Interviewer: What is the target, and where is the binder meant to sit?

Designer: It is a bifunctional DNA primase/polymerase-like protein from Streptomyces, possibly a single domain of it. The site runs along exposed strands, flanked by loops and a helix. Every structure here, and every gain, loss or tie, is a computational estimate rather than a measurement.

Interviewer: The target sequence is MNQAARTVTDWLASAHPAPAQARREFDVGIALVPTGEKFDAIRLPAPVVHAAAGSEDPDAVAASLAETLPGGAVIHDAYGIGVWYYALVPPGTYANWQAPGVECLRPGTWLGVPRPDLTARPGPHWALPPHTAASVCAAQAVADLVTRGQNSLRRTPASTPERTP

The starting design, a 90-residue minibinder, is MKVTVQGREFTITVEEDEDGIIRATARPDDPNLNIVAVEFYNPDDGSYLSGFNILNSEDSGENFTAEQVSEMKARLTAALRAEIEEALRQ

Predicted complex (target, then binder):
Amino acid sequence: MNQAARTVTDWLASAHPAPAQARREFDVGIALVPTGEKFDAIRLPAPVVHAAAGSEDPDAVAASLAETLPGGAVIHDAYGIGVWYYALVPPGTYANWQAPGVECLRPGTWLGVPRPDLTARPGPHWALPPHTAASVCAAQAVADLVTRGQNSLRRTPASTPERTP
Amino acid sequence: MKVTVQGREFTITVEEDEDGIIRATARPDDPNLNIVAVEFYNPDDGSYLSGFNILNSEDSGENFTAEQVSEMKARLTAALRAEIEEALRQ
Repeated sequence: MNQAARTVTDWLASAHPAPAQARREFDVGIALVPTGEKFDAIRLPAPVVHAAAGSEDPDAVAASLAETLPGGAVIHDAYGIGVWYYALVPPGTYANWQAPGVECLRPGTWLGVPRPDLTARPGPHWALPPHTAASVCAAQAVADLVTRGQNSLRRTPASTPERTP
Repeated sequence: MKVTVQGREFTITVEEDEDGIIRATARPDDPNLNIVAVEFYNPDDGSYLSGFNILNSEDSGENFTAEQVSEMKARLTAALRAEIEEALRQ
């Protein structure tokens, strides 16, 4: 693991009340990390993200996220209930977040956070990997993405059914 | 297959994808609980990858302690690996 990845891993682990436990979990892939102290998370429905990107192709979605959420980090999870992206945002975003149909997770929620080098299937992975400590998306940029995706869905219902494993 | 962890019943399913990766998934029987545990096994190199989420929503109202989360993850991971090993024997 290079120095930049170790620095990001340390930042993510610092959100855990027992950081050594989070580091042990990262050693095998995914760590459970609570939200609220080092970051909050916005739970984005995959159709909204894909509509905002204009594509379901993973490379196209990643490129769109990098352009619209510069300096941020976004998890893709197709193995929970539904298909979701989790955008990391500054701690405290929960208190003021308002977007119909899109939830900011309550502080203290235990989120499955991938080791920083997990950027592709199988399993939960980074659609936009954090490159530095505190790589969080601007909350307004996430809100703008949500608006753009929801507007697109209202105008042009998906012509190709979304499929995820 | 069902397992009980911390008084909660989980149903485990095992599937193989088109690339030969084996996926075991544990979901709670309680529909109000947003917990999913997943174990992936790659038979080409014998490696495992664990995924796990506990997503408390305002609707659930439930928070878990770090100790509860650690134990739940450890026990579900062990159960998922046991089911993968059973599937491989068949």

Each variant is made from the incumbent, the best design so far, and compared with it. Is A66W a favourable change for binding?

Designer: It is predicted to be neutral. Ala66, on the binder's helix, rests against target Trp110. Tryptophan keeps that contact and reaches target His16, Pro17, Ala18 and Gln21, yet the wider footprint brings no evident benefit. Alanine stays.

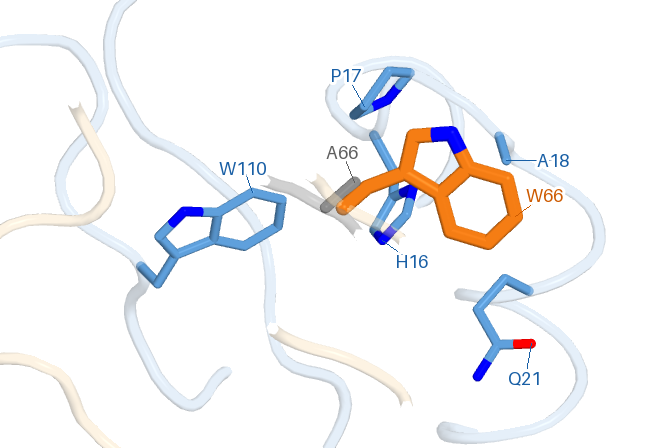
A66W, with the old side chain gray, the new one orange, and target His16, Pro17, Ala18, Gln21 and Trp110 blue. Each close-up shows one of several predicted models, with close polar atoms joined by dashes; a bond that most other predictions lack is treated as absent in the text.

Interviewer: Does N53Q/K73Y leave binding better or worse?

Designer: Neither; predicted binding is about equal. Binder Gln53 keeps asparagine's hydrogen bond to the target's Gly112 backbone but loses the one to Asp77. Binder Tyr73, like lysine, meets target Glu25 and Leu32, and adds a bond to Ile30. Binder Ser50 gains a backbone bond with target Val28, while binder Ile54 loses its own with target Trp110. These may cancel out, and neither mutation is kept.

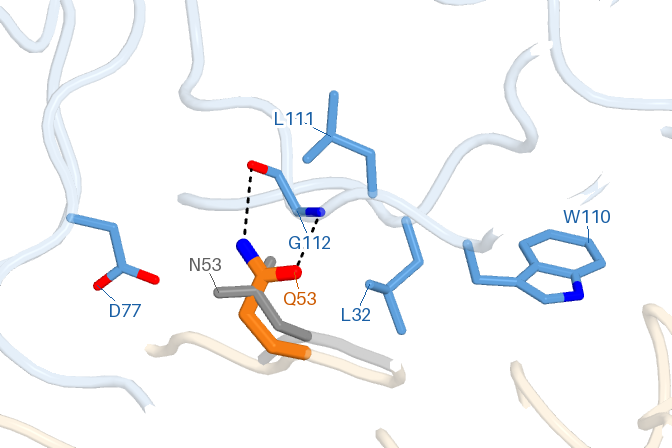
N53Q beside target Asp77, Trp110 and Gly112.

Interviewer: What's V69Y likely to do to binding?

Designer: It is expected to diminish it. Valine and tyrosine at this helix position both touch target Leu32 and Trp110. Contacts appear elsewhere, but the backbone bond between binder Ile54 and target Trp110 disappears, suggesting that the bulky ring shifts the binder's strand.

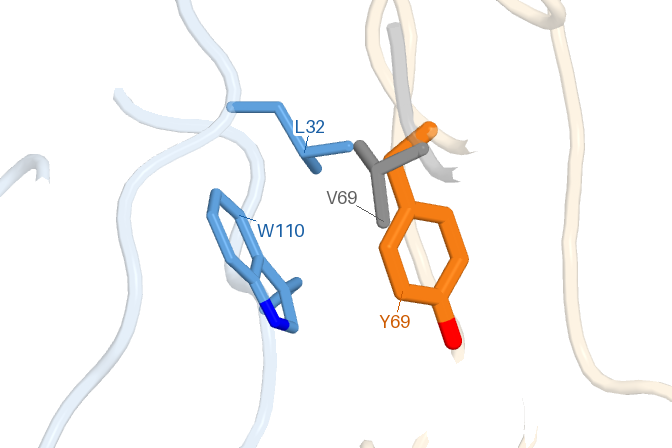
V69Y beside target Leu32 and Trp110.

Interviewer: Does the F40W variant hold on more tightly?

Designer: Seemingly not; its modelled grip stays similar. Binder Phe40, on the fourth strand, lies against target Tyr79, Pro122 and Gly123. Tryptophan also reaches Pro124 there, while binder Val36 slips off target Gly80. Either ring appears to suit this patch, and phenylalanine remains.

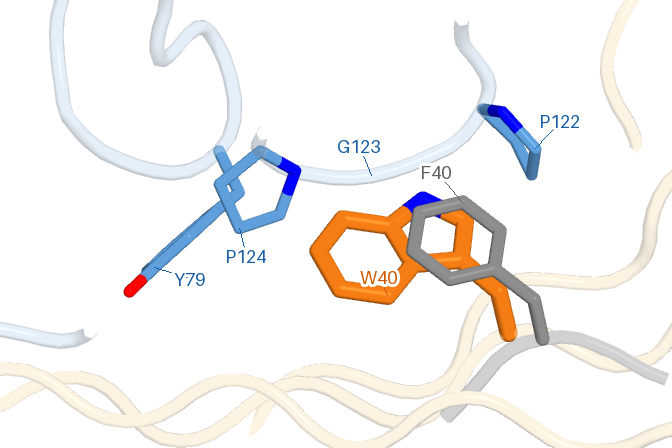
F40W with target Tyr79, Pro122, Gly123 and Pro124.

Interviewer: Suppose someone swaps in N34T/F40Q. Is that an upgrade?

Designer: No, a large predicted downgrade. In the incumbent, binder Asn34 only grazes target Arg43 and Ile81, whereas binder Phe40 covers the patch around target Tyr79. The variant cannot be placed reliably on the target, so its contacts are unknown. Losing the aromatic ring is a plausible cause, but the two mutations are not separated.

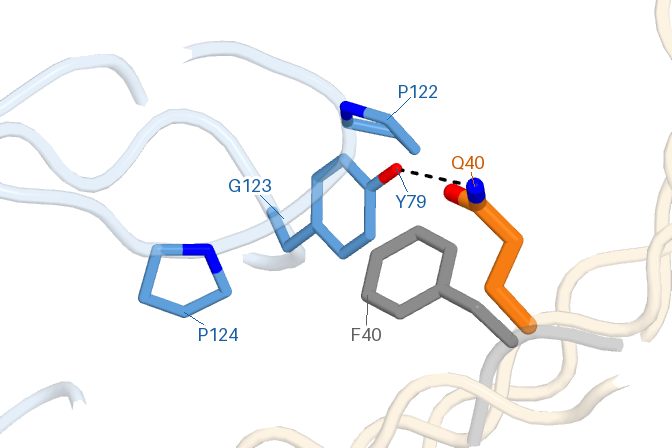
F40Q with target Tyr79, Pro122, Gly123 and Pro124.

Interviewer: Could you say whether D19L is favourable?

Designer: It is computed to be unfavourable. Asp19, in a binder loop, forms a salt bridge with target Arg121. Leucine hardly reaches that arginine and has no charge to offer it, which probably explains the loss.

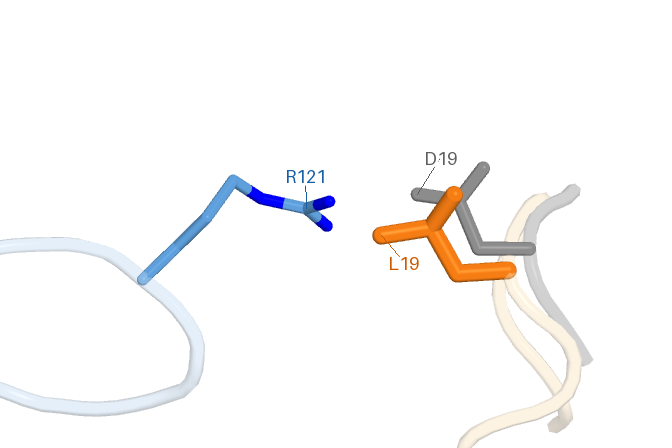
D19L near target Arg121.

Interviewer: Tell me whether V69L binds better or worse than the incumbent.

Designer: Worse, by prediction. Leucine touches target Leu32 and Trp110 just as valine does. Binder Leu55 gains contacts with target Arg43 and Gly80, but binder Val36 leaves that glycine, and binder Ile54 again loses its backbone bond to target Trp110. As with tyrosine, added bulk may disturb the fit.

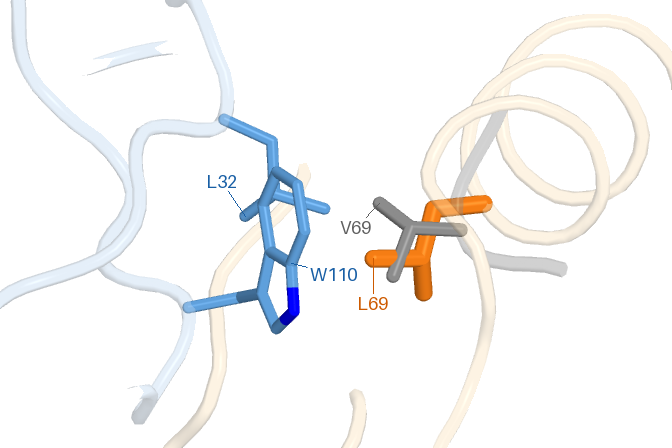
V69L beside target Leu32 and Trp110.

Interviewer: What is Y48E/L55P likely to do?

Designer: Weaken binding, the prediction says. Both sit on the binder's fifth strand. Tyr48 only brushes target Val28, and glutamate finds no lasting partner. Binder Leu55 nestles against target Tyr86 and Thr109, while proline merely skims Arg43 and Tyr86. Proline also lacks a backbone NH and suits strands poorly, though either mutation could contribute.

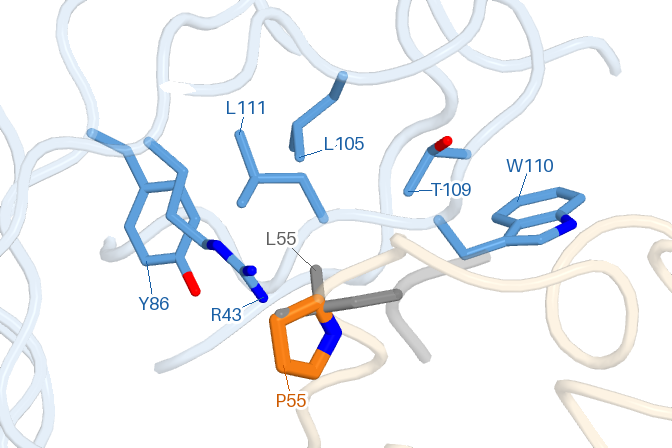
L55P among target Arg43, Tyr86, Thr109 and their neighbours.

Interviewer: Does N34I tighten the hold?

Designer: Apparently not; the computed grip is much the same. Binder Asn34 lightly touches target Arg43 and Ile81, and isoleucine just grazes the latter. A hydrophobic side chain seems to find little to bury here, so the starting design is still the incumbent.

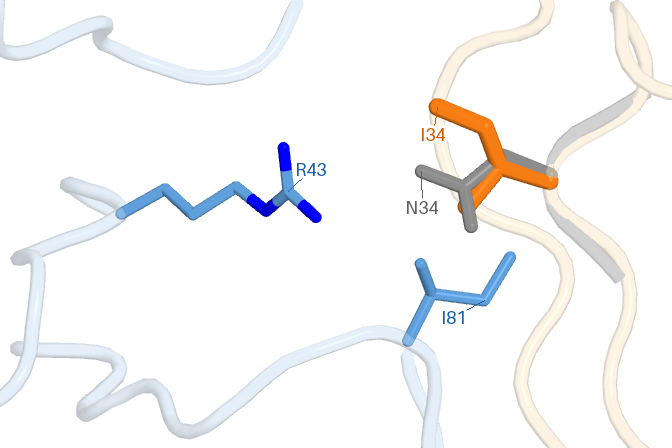
N34I near target Arg43 and Ile81.

Interviewer: Would swapping in V69A be an upgrade?

Designer: Yes, a predicted upgrade, and it becomes the incumbent. Alanine keeps valine's contact with target Trp110 but no longer reaches Leu32. Binder Asn56 now meets target Thr109, while binder Asn53 loses its bonds to target Asp77 and Gly112. The contacts alone don't explain the gain. Given tyrosine and leucine, I infer that a small residue lets the helix settle more comfortably.

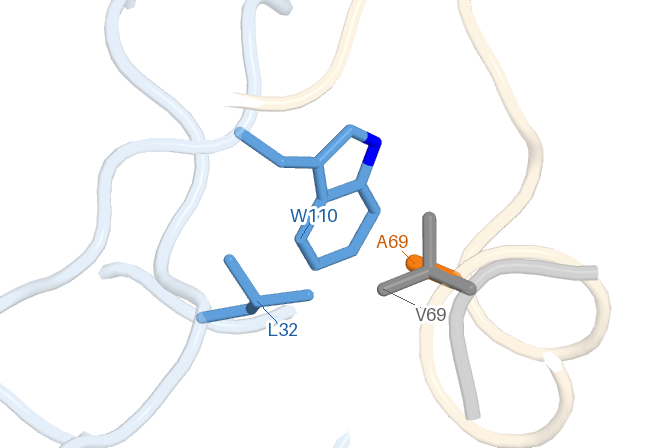
V69A beside target Leu32 and Trp110.

Interviewer: Is F40D/I54Q a favourable change?

Designer: No, it is modelled as unfavourable. Binder Asp40 trades phenylalanine's packing against target Tyr79, Pro122 and Gly123 for a hydrogen bond to that tyrosine. Binder Ile54 lies against target Tyr86 and Leu111 in this incumbent, and glutamine instead hydrogen-bonds to Tyr86. The polar bonds probably fail to repay the lost hydrophobic packing, though each mutation's share is unknown.

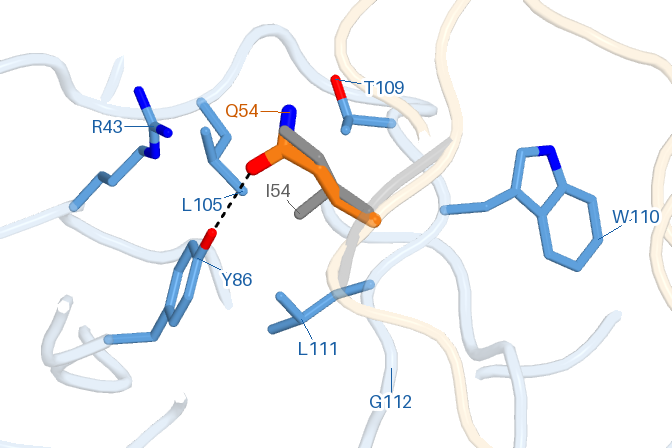
I54Q among target Tyr86, Trp110, Leu111 and their neighbours.

Interviewer: Is binding better or worse with V36Q/F64L?

Designer: It is predicted to be worse. Binder Val36 sits against target Gly80, whereas glutamine only brushes the target's Arg43, Tyr79 and Ile81. Binder loop position 64 bonds to target Trp110 through its backbone with either side chain. Other contacts come and go, so the cause is unclear, though looser packing at 36 is a candidate.

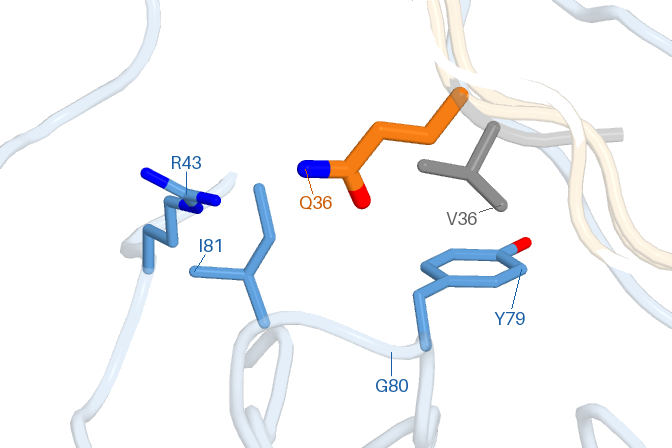
V36Q with target Arg43, Tyr79, Gly80 and Ile81.

Interviewer: What's G51Y likely to do to binding?

Designer: It is expected to enhance it, and it joins V69A in the incumbent. Gly51, on the binder's fifth strand, scarcely touches target Ile30 and Pro124. Tyrosine packs against both, along with target Asp77, Tyr79 and Gly112, and hydrogen-bonds to the aspartate. Binder Phe52 and Asn53 also gain bonds to the target's Gly112 backbone. Although a few contacts lapse elsewhere, the ring seems to fill an empty space with a polar partner close by.

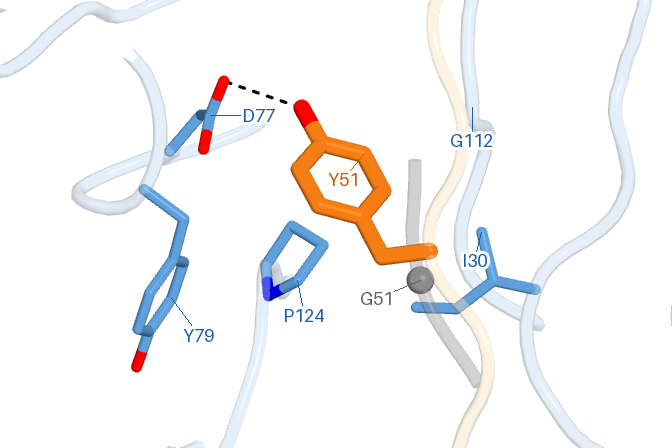
G51Y with target Ile30, Asp77, Tyr79, Gly112 and Pro124.

Interviewer: Does the N34E/F52L variant hold on more tightly?

Designer: Seemingly yes, as modelled, and both mutations are carried forward. Binder Asn34 only grazes target Arg43; glutamate forms a salt bridge with it and leans on target Ile81, despite the like charge of target Glu103 nearby. Binder Leu52 preserves phenylalanine's contact with target Leu32 and backbone bond with Gly112. The salt bridge is a tempting explanation, but neither mutation is tested alone.

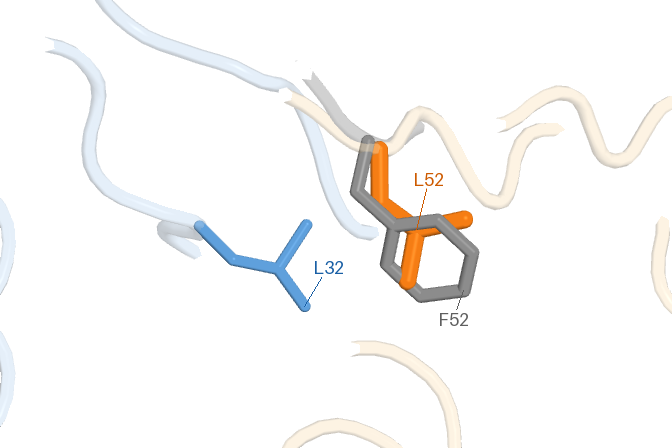
F52L beside target Leu32.

Interviewer: Suppose A69M goes in. Is that an upgrade?

Designer: No, a large computed downgrade. Binder Ala69 touches target Trp110, and methionine adds target Leu32. However, binder Ile54 loses its packing against that tryptophan, and binder Val36 parts from target Ile81. This again suggests crowding beneath the helix.

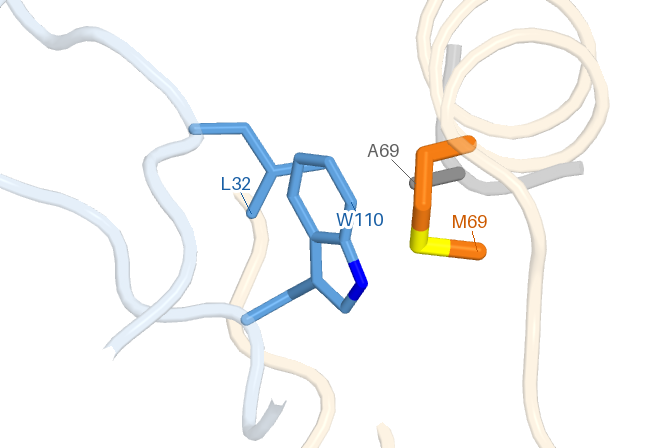
A69M beside target Leu32 and Trp110.

Interviewer: Which design is best overall?

Designer: The one carrying N34E/G51Y/F52L/V69A. It is predicted to bind far better than the start, with a confidently modelled interface. Its sequence is MKVTVQGREFTITVEEDEDGIIRATARPDDPNLEIVAVEFYNPDDGSYLSYLNILNSEDSGENFTAEQASEMKARLTAALRAEIEEALRQ

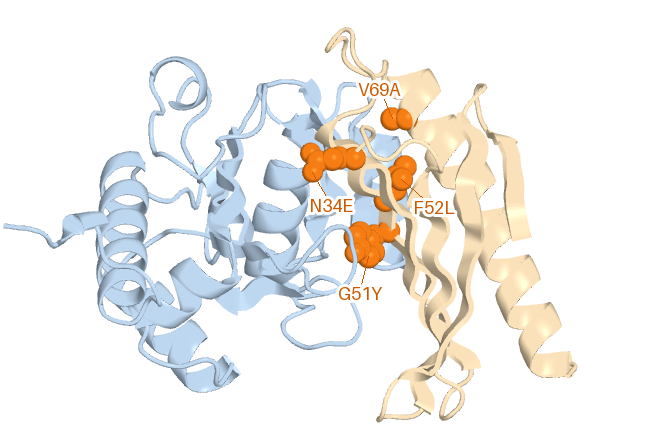
The final complex, with the target pale blue, the binder pale orange and side chains that differ from the start as orange spheres.

Interviewer: So what does this target want from a binder?

Designer: The predictions favour a strand that pairs with the target's backbone, binder Leu52 with target Gly112 and binder Ile54 with target Trp110. Along it, they favour tyrosine at 51, reaching target Asp77, and hydrophobic side chains at 52, 54 and 55. Binder position 40 suits an aromatic ring against target Tyr79, and 36 a compact nonpolar residue. Acidic residues at binder 19 and 34 meet target Arg121 and Arg43, with firmer evidence for 19. On the helix, 69 does best as alanine.

They disfavour bulk at 69 and losing the charge at 19. Judging only from paired mutations, they also argue against polar replacements at 36, 40 and 54, and proline at 55. Extra contact alone, as at 66, brings no predicted gain; the side chain has to suit the space and chemistry it faces.